Mutations in a minibinder against an NADPH-dependent FMN reductase

A loop methionine, with its flexible, sulfur-containing side chain, is the most distinctive residue of this site on an NADPH-dependent FMN reductase from Actinomycetes. The site also includes aliphatic residues, threonines, aspartates and arginines.

Target sequence: MTNKPKIGIVLGSVREVRLGEQIAQWVLEHARARGDADYTIIDVKSFDLPLFTSQVPPMMANKQYDDPRVQAWSDAIDSQDGFVFVTSEYDHGIPGAFKNATDHLFSEFQNKTVGFVGYSGDGAIRAVEQWRTVLGSWSMHVVYPPVQLILVTDTTADMATFTPVDRRDVQLAETLDAVVASIAARQG

Starting binder sequence: SSASELVEAFIDGLAPDPSEEDRADIRRVLREKYGVETPEDVVEFAVEYADRGLFPDALAAVREALR

In silico complex, binder last:
Amino acid sequence: MTNKPKIGIVLGSVREVRLGEQIAQWVLEHARARGDADYTIIDVKSFDLPLFTSQVPPMMANKQYDDPRVQAWSDAIDSQDGFVFVTSEYDHGIPGAFKNATDHLFSEFQNKTVGFVGYSGDGAIRAVEQWRTVLGSWSMHVVYPPVQLILVTDTTADMATFTPVDRRDVQLAETLDAVVASIAARQG
Amino acid sequence: SSASELVEAFIDGLAPDPSEEDRADIRRVLREKYGVETPEDVVEFAVEYADRGLFPDALAAVREALR
């Protein structure tokens, strides 16, 4: 009887054509080959989330929301033991739609593990640091190192297709090792 | 300025403090995937992507290095 952790690969992009979707699929394929956790993609776009405008702070919501789109998002996050955020960087910051998604929730994330796969011109360094600040304030356990995907090296010439350099596989393994180890340490 | 010097300028304009492994990957990819071999190739590469709205700081760094 094996109690494998559940790890959500959170795809943050809501663009119509998404490099992030290819990246999330690459993460999923490598992660599942490990056999150490139950990995799934949680696609922020698929929830069609409204802008966060609730009068009730999420810390007071007790995982119950009137909007069924938000409830579905809450249920998906709440069922996970830890996360890998697949995140871009818009103007040196967290992409607005991804931030909005996390703004809807609180206790669903609290005390859980998160690692990062960042992608941009420099691997979304600044967005990841902002995410660490945001998620750390919720007592999340942020692991190191992140994966930093660089568009010049990790895509085709037209930058439409994800083609990571070989050493990214090693970097992803390091991040996933850290996520799984962190979950194991917290479960006991 | 040599192609090598312009490539380093491009990298400096692309990212704030990339690792040496990332620099080596960018050098190799520019040469092998994009055919960047001469100083003129570096300029053409930087211009082409800046025209698409990509890496404008890298183009600026390459132009400064040419002075």

All structures and binding outcomes here are computer predictions rather than measurements. The binder has 67 residues, so higher numbers always belong to the target. Each variant is compared with its parent sequence, the best design up to that point.

1. Binder D25 forms a salt bridge with target R167, and binder F55 rests against V152 and M159. Is D25E/F55D predicted to be affinity-enhancing, affinity-reducing or neutral? Result: Affinity-reducing, so the parent stays. No reliable bound structure emerges. Placing a carboxylate against nonpolar side chains is a plausible cost, but the mutations cannot be judged separately.

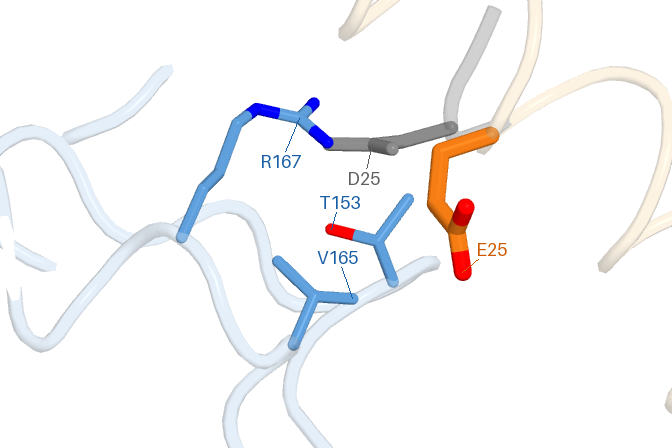
D25E with target T153, V165 and R167; close-ups show the old side chain in gray, the new one in orange and target residues in blue. These views use one predicted model apiece and draw its polar contacts as dashes; the discussion ignores those that don't recur across predictions.

2. Binder I26, in helix 2, touches target T153, while loop residue F55 meets V152 and M159. What is the expected binding outcome of I26T/F55M? Result: Likely impaired relative to the parent, which is retained. The variant cannot be placed with confidence, so contacts offer no explanation.

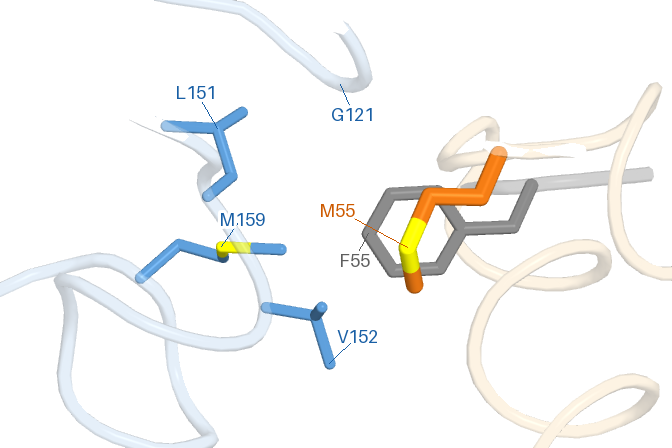
F55M with target G121, L151, V152 and M159.

3. Binder V29, in helix 2, leans on target T153. Is V29A a good idea or a bad idea for binding? Result: Good idea; predicted affinity rises sharply, and this becomes the parent sequence. A29 touches both V152 and T153, binder D25 reaches T153, and K33 gains a hydrogen bond to the V152 backbone, although L14 leaves V152. The smaller side chain probably lets the helix settle closer to the target.

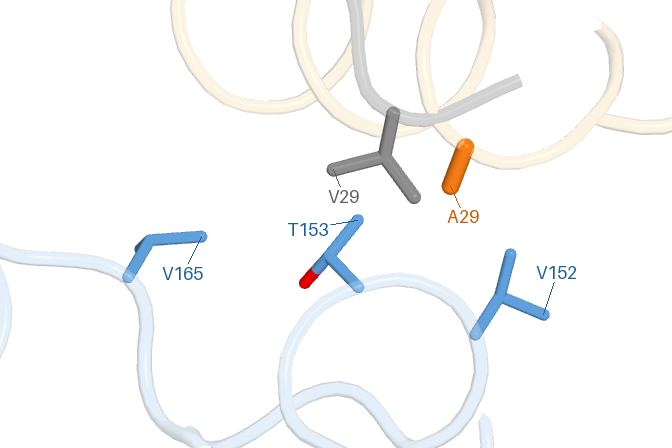
V29A with target V152, T153 and V165.

4. Binder L14, in helix 1, now touches target G121. Y49, in helix 3, contacts M159 and hydrogen-bonds to the A157 backbone. Is L14S/Y49R a help, a hindrance or neither? Result: A major hindrance to predicted binding, and the parent stays. S14 only grazes G121 and D122, while R49 keeps the M159 contact without the hydrogen bond. Reduced nonpolar contact at 14 or the new charge at 49 could be responsible.

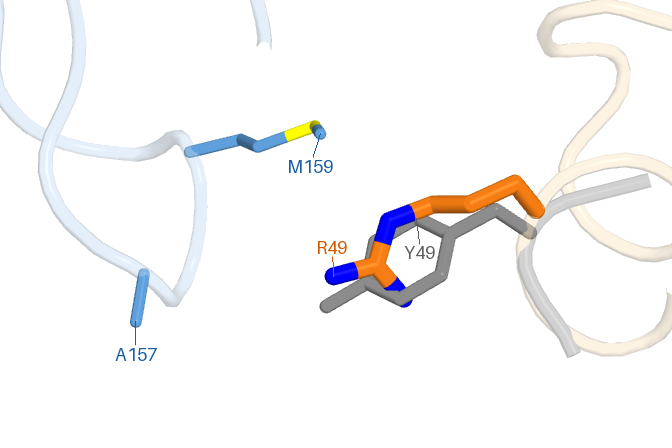
Y49R with target A157 and M159.

5. Binder loop residue P18 has no lasting target contact, while Y49 engages A157 and M159. In which direction does P18L/Y49Q push modelled binding? Result: Upward, and both mutations carry forward. L18 brushes I150, Q49 brushes M159, and binder R52 gains a hydrogen bond to the D158 backbone. That bond may offset the one lost with tyrosine, though neither mutation can be credited alone.

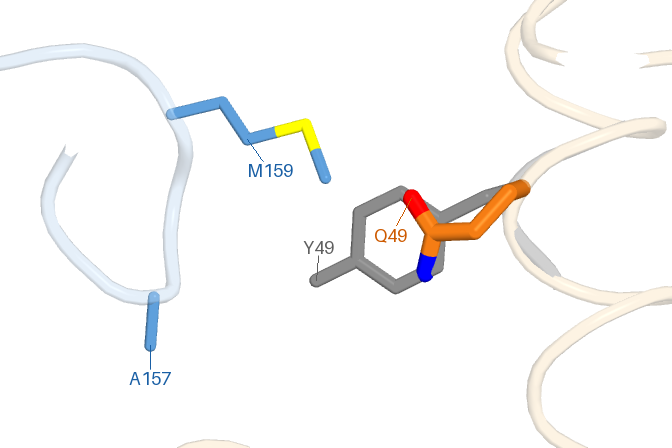
Y49Q with target A157 and M159.

6. Binder D25 touches target T153 and pairs with R167, and A29 nestles against V152 and T153. Does D25S/A29E move predicted affinity up or down? Result: Down, leaving the parent unchanged. S25 replaces the salt bridge with a hydrogen bond, E29 contacts only V152, and binder I26 loses T153. Weaker charge attraction and crowding at 29 are both plausible causes.

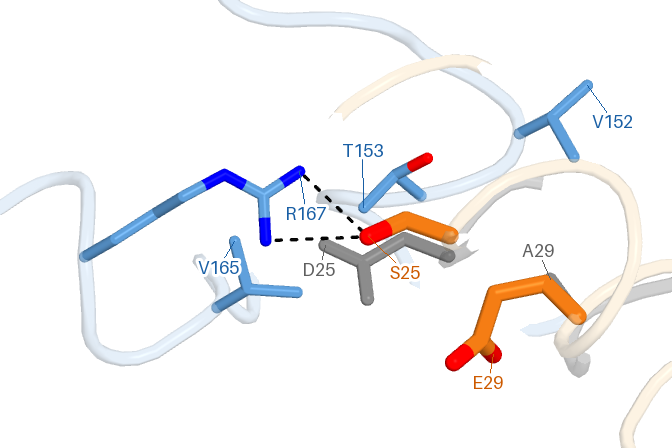
D25S/A29E with target V152, T153, V165 and R167.

7. Binder K33, in helix 2, hydrogen-bonds to the target backbone at V152 and T155 and lies against A157. Does K33M enhance affinity, reduce it or leave it alone? Result: It reduces computed affinity and is dropped. M33 contacts T156 and A157, and binder E21 gains a salt bridge to R167. These apparently cannot replace the bonds that lysine's ammonium group donates to backbone carbonyls.

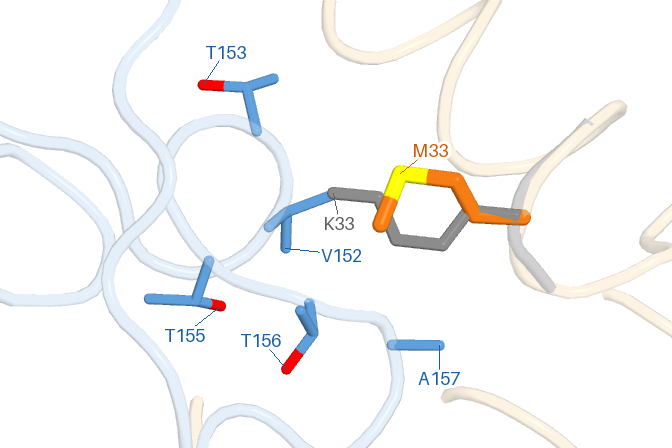
K33M with target V152, T153, T155, T156 and A157.

8. Binder L14 sits against target G121, and I26 against I150 and T153. How is L14M/I26T expected to bind relative to its parent? Result: Likely better, and it becomes the parent sequence. M14 keeps G121 and T26 shifts to V152, while binder L18 settles onto I150 and E21 forms a salt bridge with R167. The benefit may come from this wider adjustment. I26T also appears in the unfavorable variant 2, so its own contribution is uncertain.

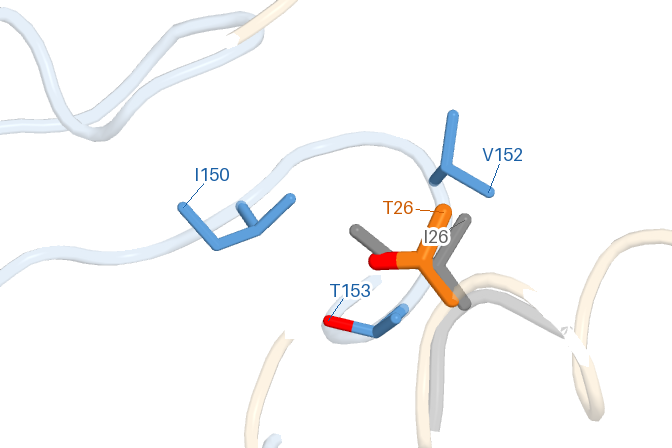
I26T with target I150, V152 and T153.

9. Binder loop residue A15 touches target D122. Good idea or bad idea: A15G? Result: Bad idea; predicted binding drops, and alanine stays. G15 makes only glancing contact with D122 and R126, and binder L18 moves from I150 to D122. Removing the methyl group probably costs contact and loosens the loop.

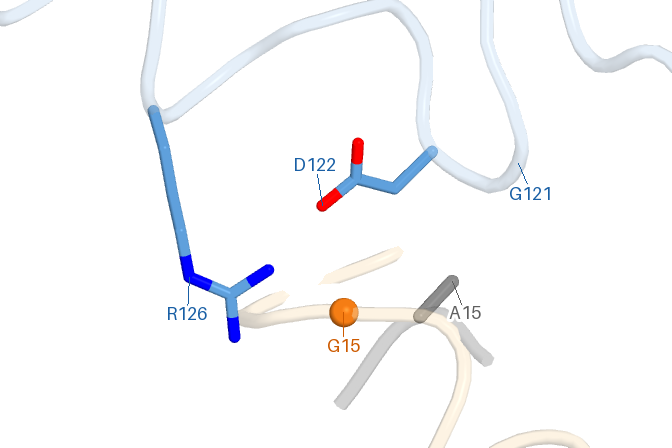
A15G with target G121, D122 and R126.

10. Binder M14 contacts target G121, while Q49 just reaches M159. Would M14L/Q49W help binding, hinder it or do neither? Result: It greatly hinders modelled binding and is set aside. L14 still meets G121 and W49 lies against D158 and M159, but binder R52 loses its bond to the D158 backbone. The bulky indole may displace R52, although the return to leucine could also contribute.

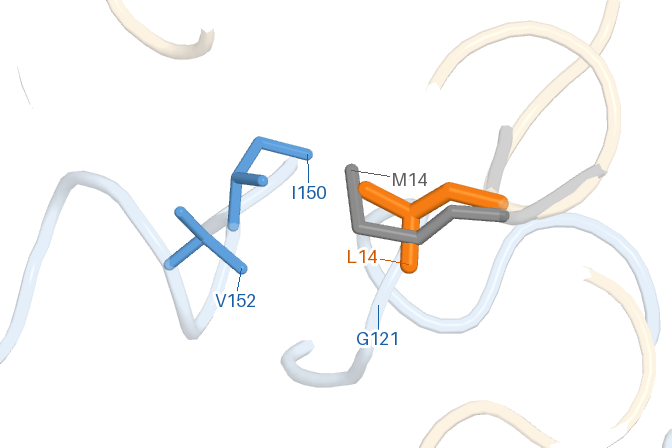
M14L with target G121, I150 and V152.

11. In the current parent, binder K33 bonds to the target backbone at V152, T153 and T155 and touches A157. Which way does K33M push predicted binding here? Result: Downward, so lysine remains. M33 again meets T156 and A157, while binder A29 loses T153 and Y34 trades V152 for M159. The same outcome in two backgrounds supports a role for lysine's hydrogen bonds.

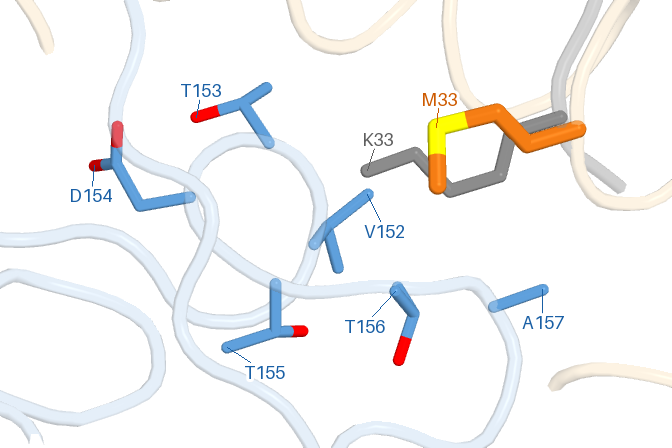
K33M with the target stretch from V152 to A157.

12. Binder M14 touches target G121, and D22, in helix 2, forms salt bridges with R167 and R168. Would you expect M14R/D22Y to send affinity up or down? Result: Far down in the prediction, and the parent stands. R14 moves to V152. Y22 contacts Q148, I150, R168 and Q171, hydrogen-bonding to the last, while binder T26 loses V152. The new contacts probably fail to repay the lost charge pairing, though arginine at 14 may carry its own cost.

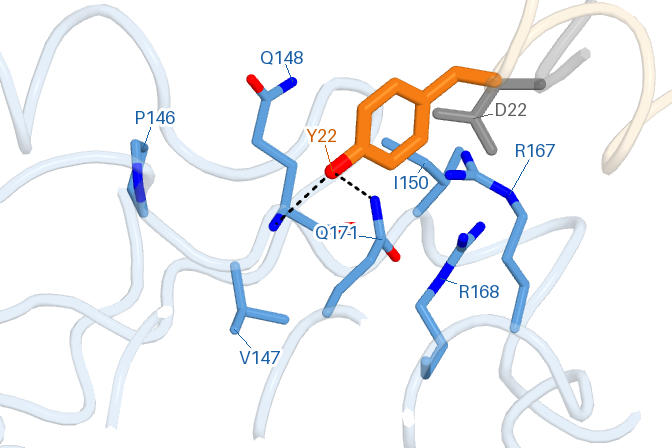
D22Y with target Q148, I150, R167, R168 and Q171.

13. Binder F55 fits against target G121, L151, V152 and M159. Would you classify F55R as affinity-enhancing, affinity-reducing or neutral? Result: Predicted to be strongly affinity-reducing, so phenylalanine stays. R55 merely skims G121, binder T26 loses V152, and D57 loses its hydrogen bond to target H92. This single mutation suggests that the nonpolar patch suits an aromatic ring much better than a charged group.

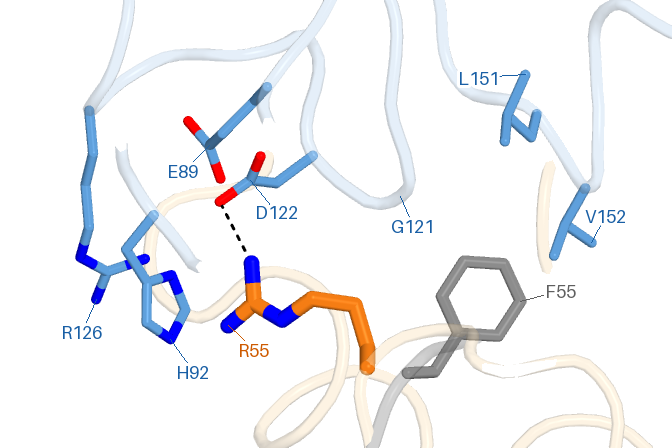
F55R with target H92, G121, D122, L151 and V152.

14. Binder E21, in helix 2, lies along target R167 and forms a salt bridge with it, while F55 covers the nonpolar patch. What binding outcome is expected for E21T/F55I? Result: Likely impaired, and neither mutation is kept. T21 touches R167 without charge pairing, and I55 scarcely reaches V152 and M159. Either loss could matter; isoleucine is hydrophobic but seems too short to replace the ring.

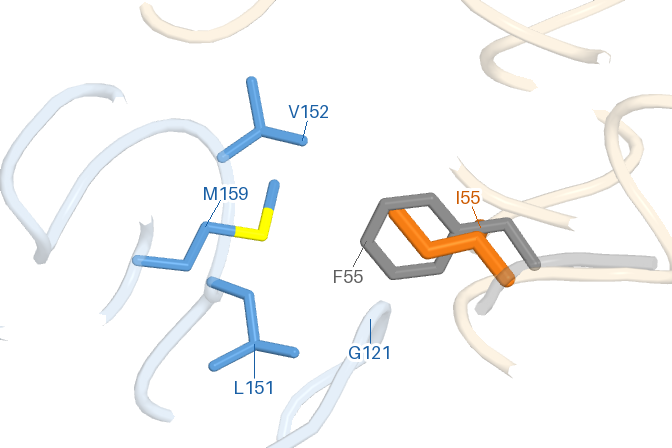
F55I with target G121, L151, V152 and M159.

15. Binder D25 meets target T153 and pairs with R167. Y34, in helix 2, contacts V152 and A157 and hydrogen-bonds to the A157 backbone. Is D25N/Y34L a good or bad idea? Result: Bad idea; computed binding falls steeply, and the parent is retained. N25 has only faint contact with T153 and R167, while L34 touches A157 without bonding to it. The missing charge and missing hydroxyl may both contribute.

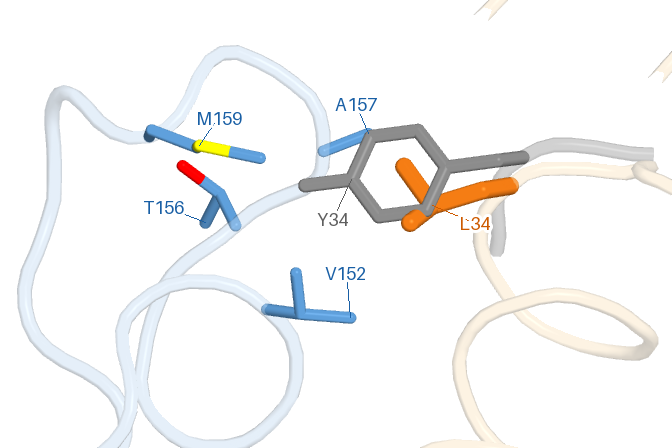
Y34L with target V152, T156, A157 and M159.

16. Binder K33 bonds to the target backbone at V152, T153 and T155, and F55 contacts G121, L151, V152 and M159. What is your verdict on K33F/F55Y: help, hindrance or neither? Result: A severe hindrance to predicted binding, so the parent stays. F33 only brushes A157, Y55 keeps just G121 and V152, and binder R52 and D57 lose their hydrogen bonds to the target. Losing lysine probably hurts, as with K33M, and tyrosine's hydroxyl may fit poorly in the nonpolar patch.

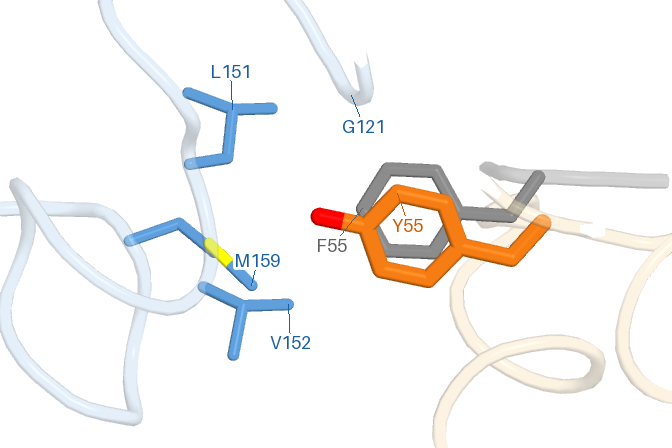
F55Y with target G121, L151, V152 and M159.

The best design overall is variant 8, which carries L14M/P18L/I26T/V29A/Y49Q. It is predicted to bind far better than the start, and its interface is modelled with confidence.

Final binder sequence: SSASELVEAFIDGMAPDLSEEDRADTRRALREKYGVETPEDVVEFAVEQADRGLFPDALAAVREALR

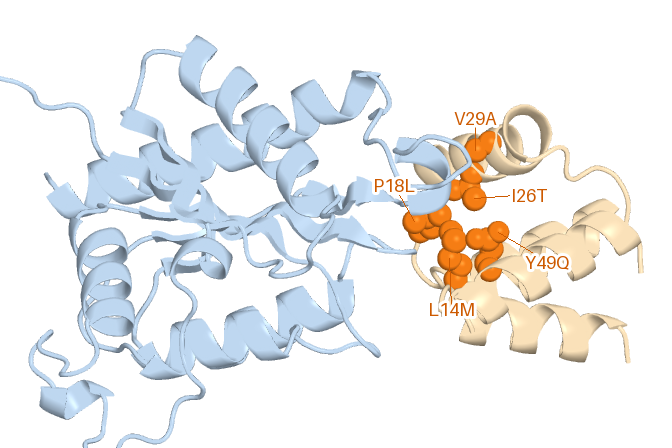
The final complex, with the target in pale blue, the binder in pale orange and side chains that differ from the start as orange spheres.

The predictions favor a binder whose helix 2 lies close to target V152 and T153. Single mutations give the clearest guidance: a small alanine at binder position 29, lysine at 33 to bond with the target backbone, phenylalanine at 55 against L151, V152 and M159, and alanine rather than glycine at 15 beside D122.

Paired mutations suggest keeping acidic binder residues at 21, 22 and 25, facing the target's R167 and R168, and tyrosine at 34 for the A157 backbone. Binder M14 with T26, and L18 with Q49, are favored as pairs. The predictions disfavor extra bulk at 29, nonpolar replacements at 33 and charge at 55. More tentatively, they argue against neutralizing the acidic positions or placing arginine or tryptophan at 49.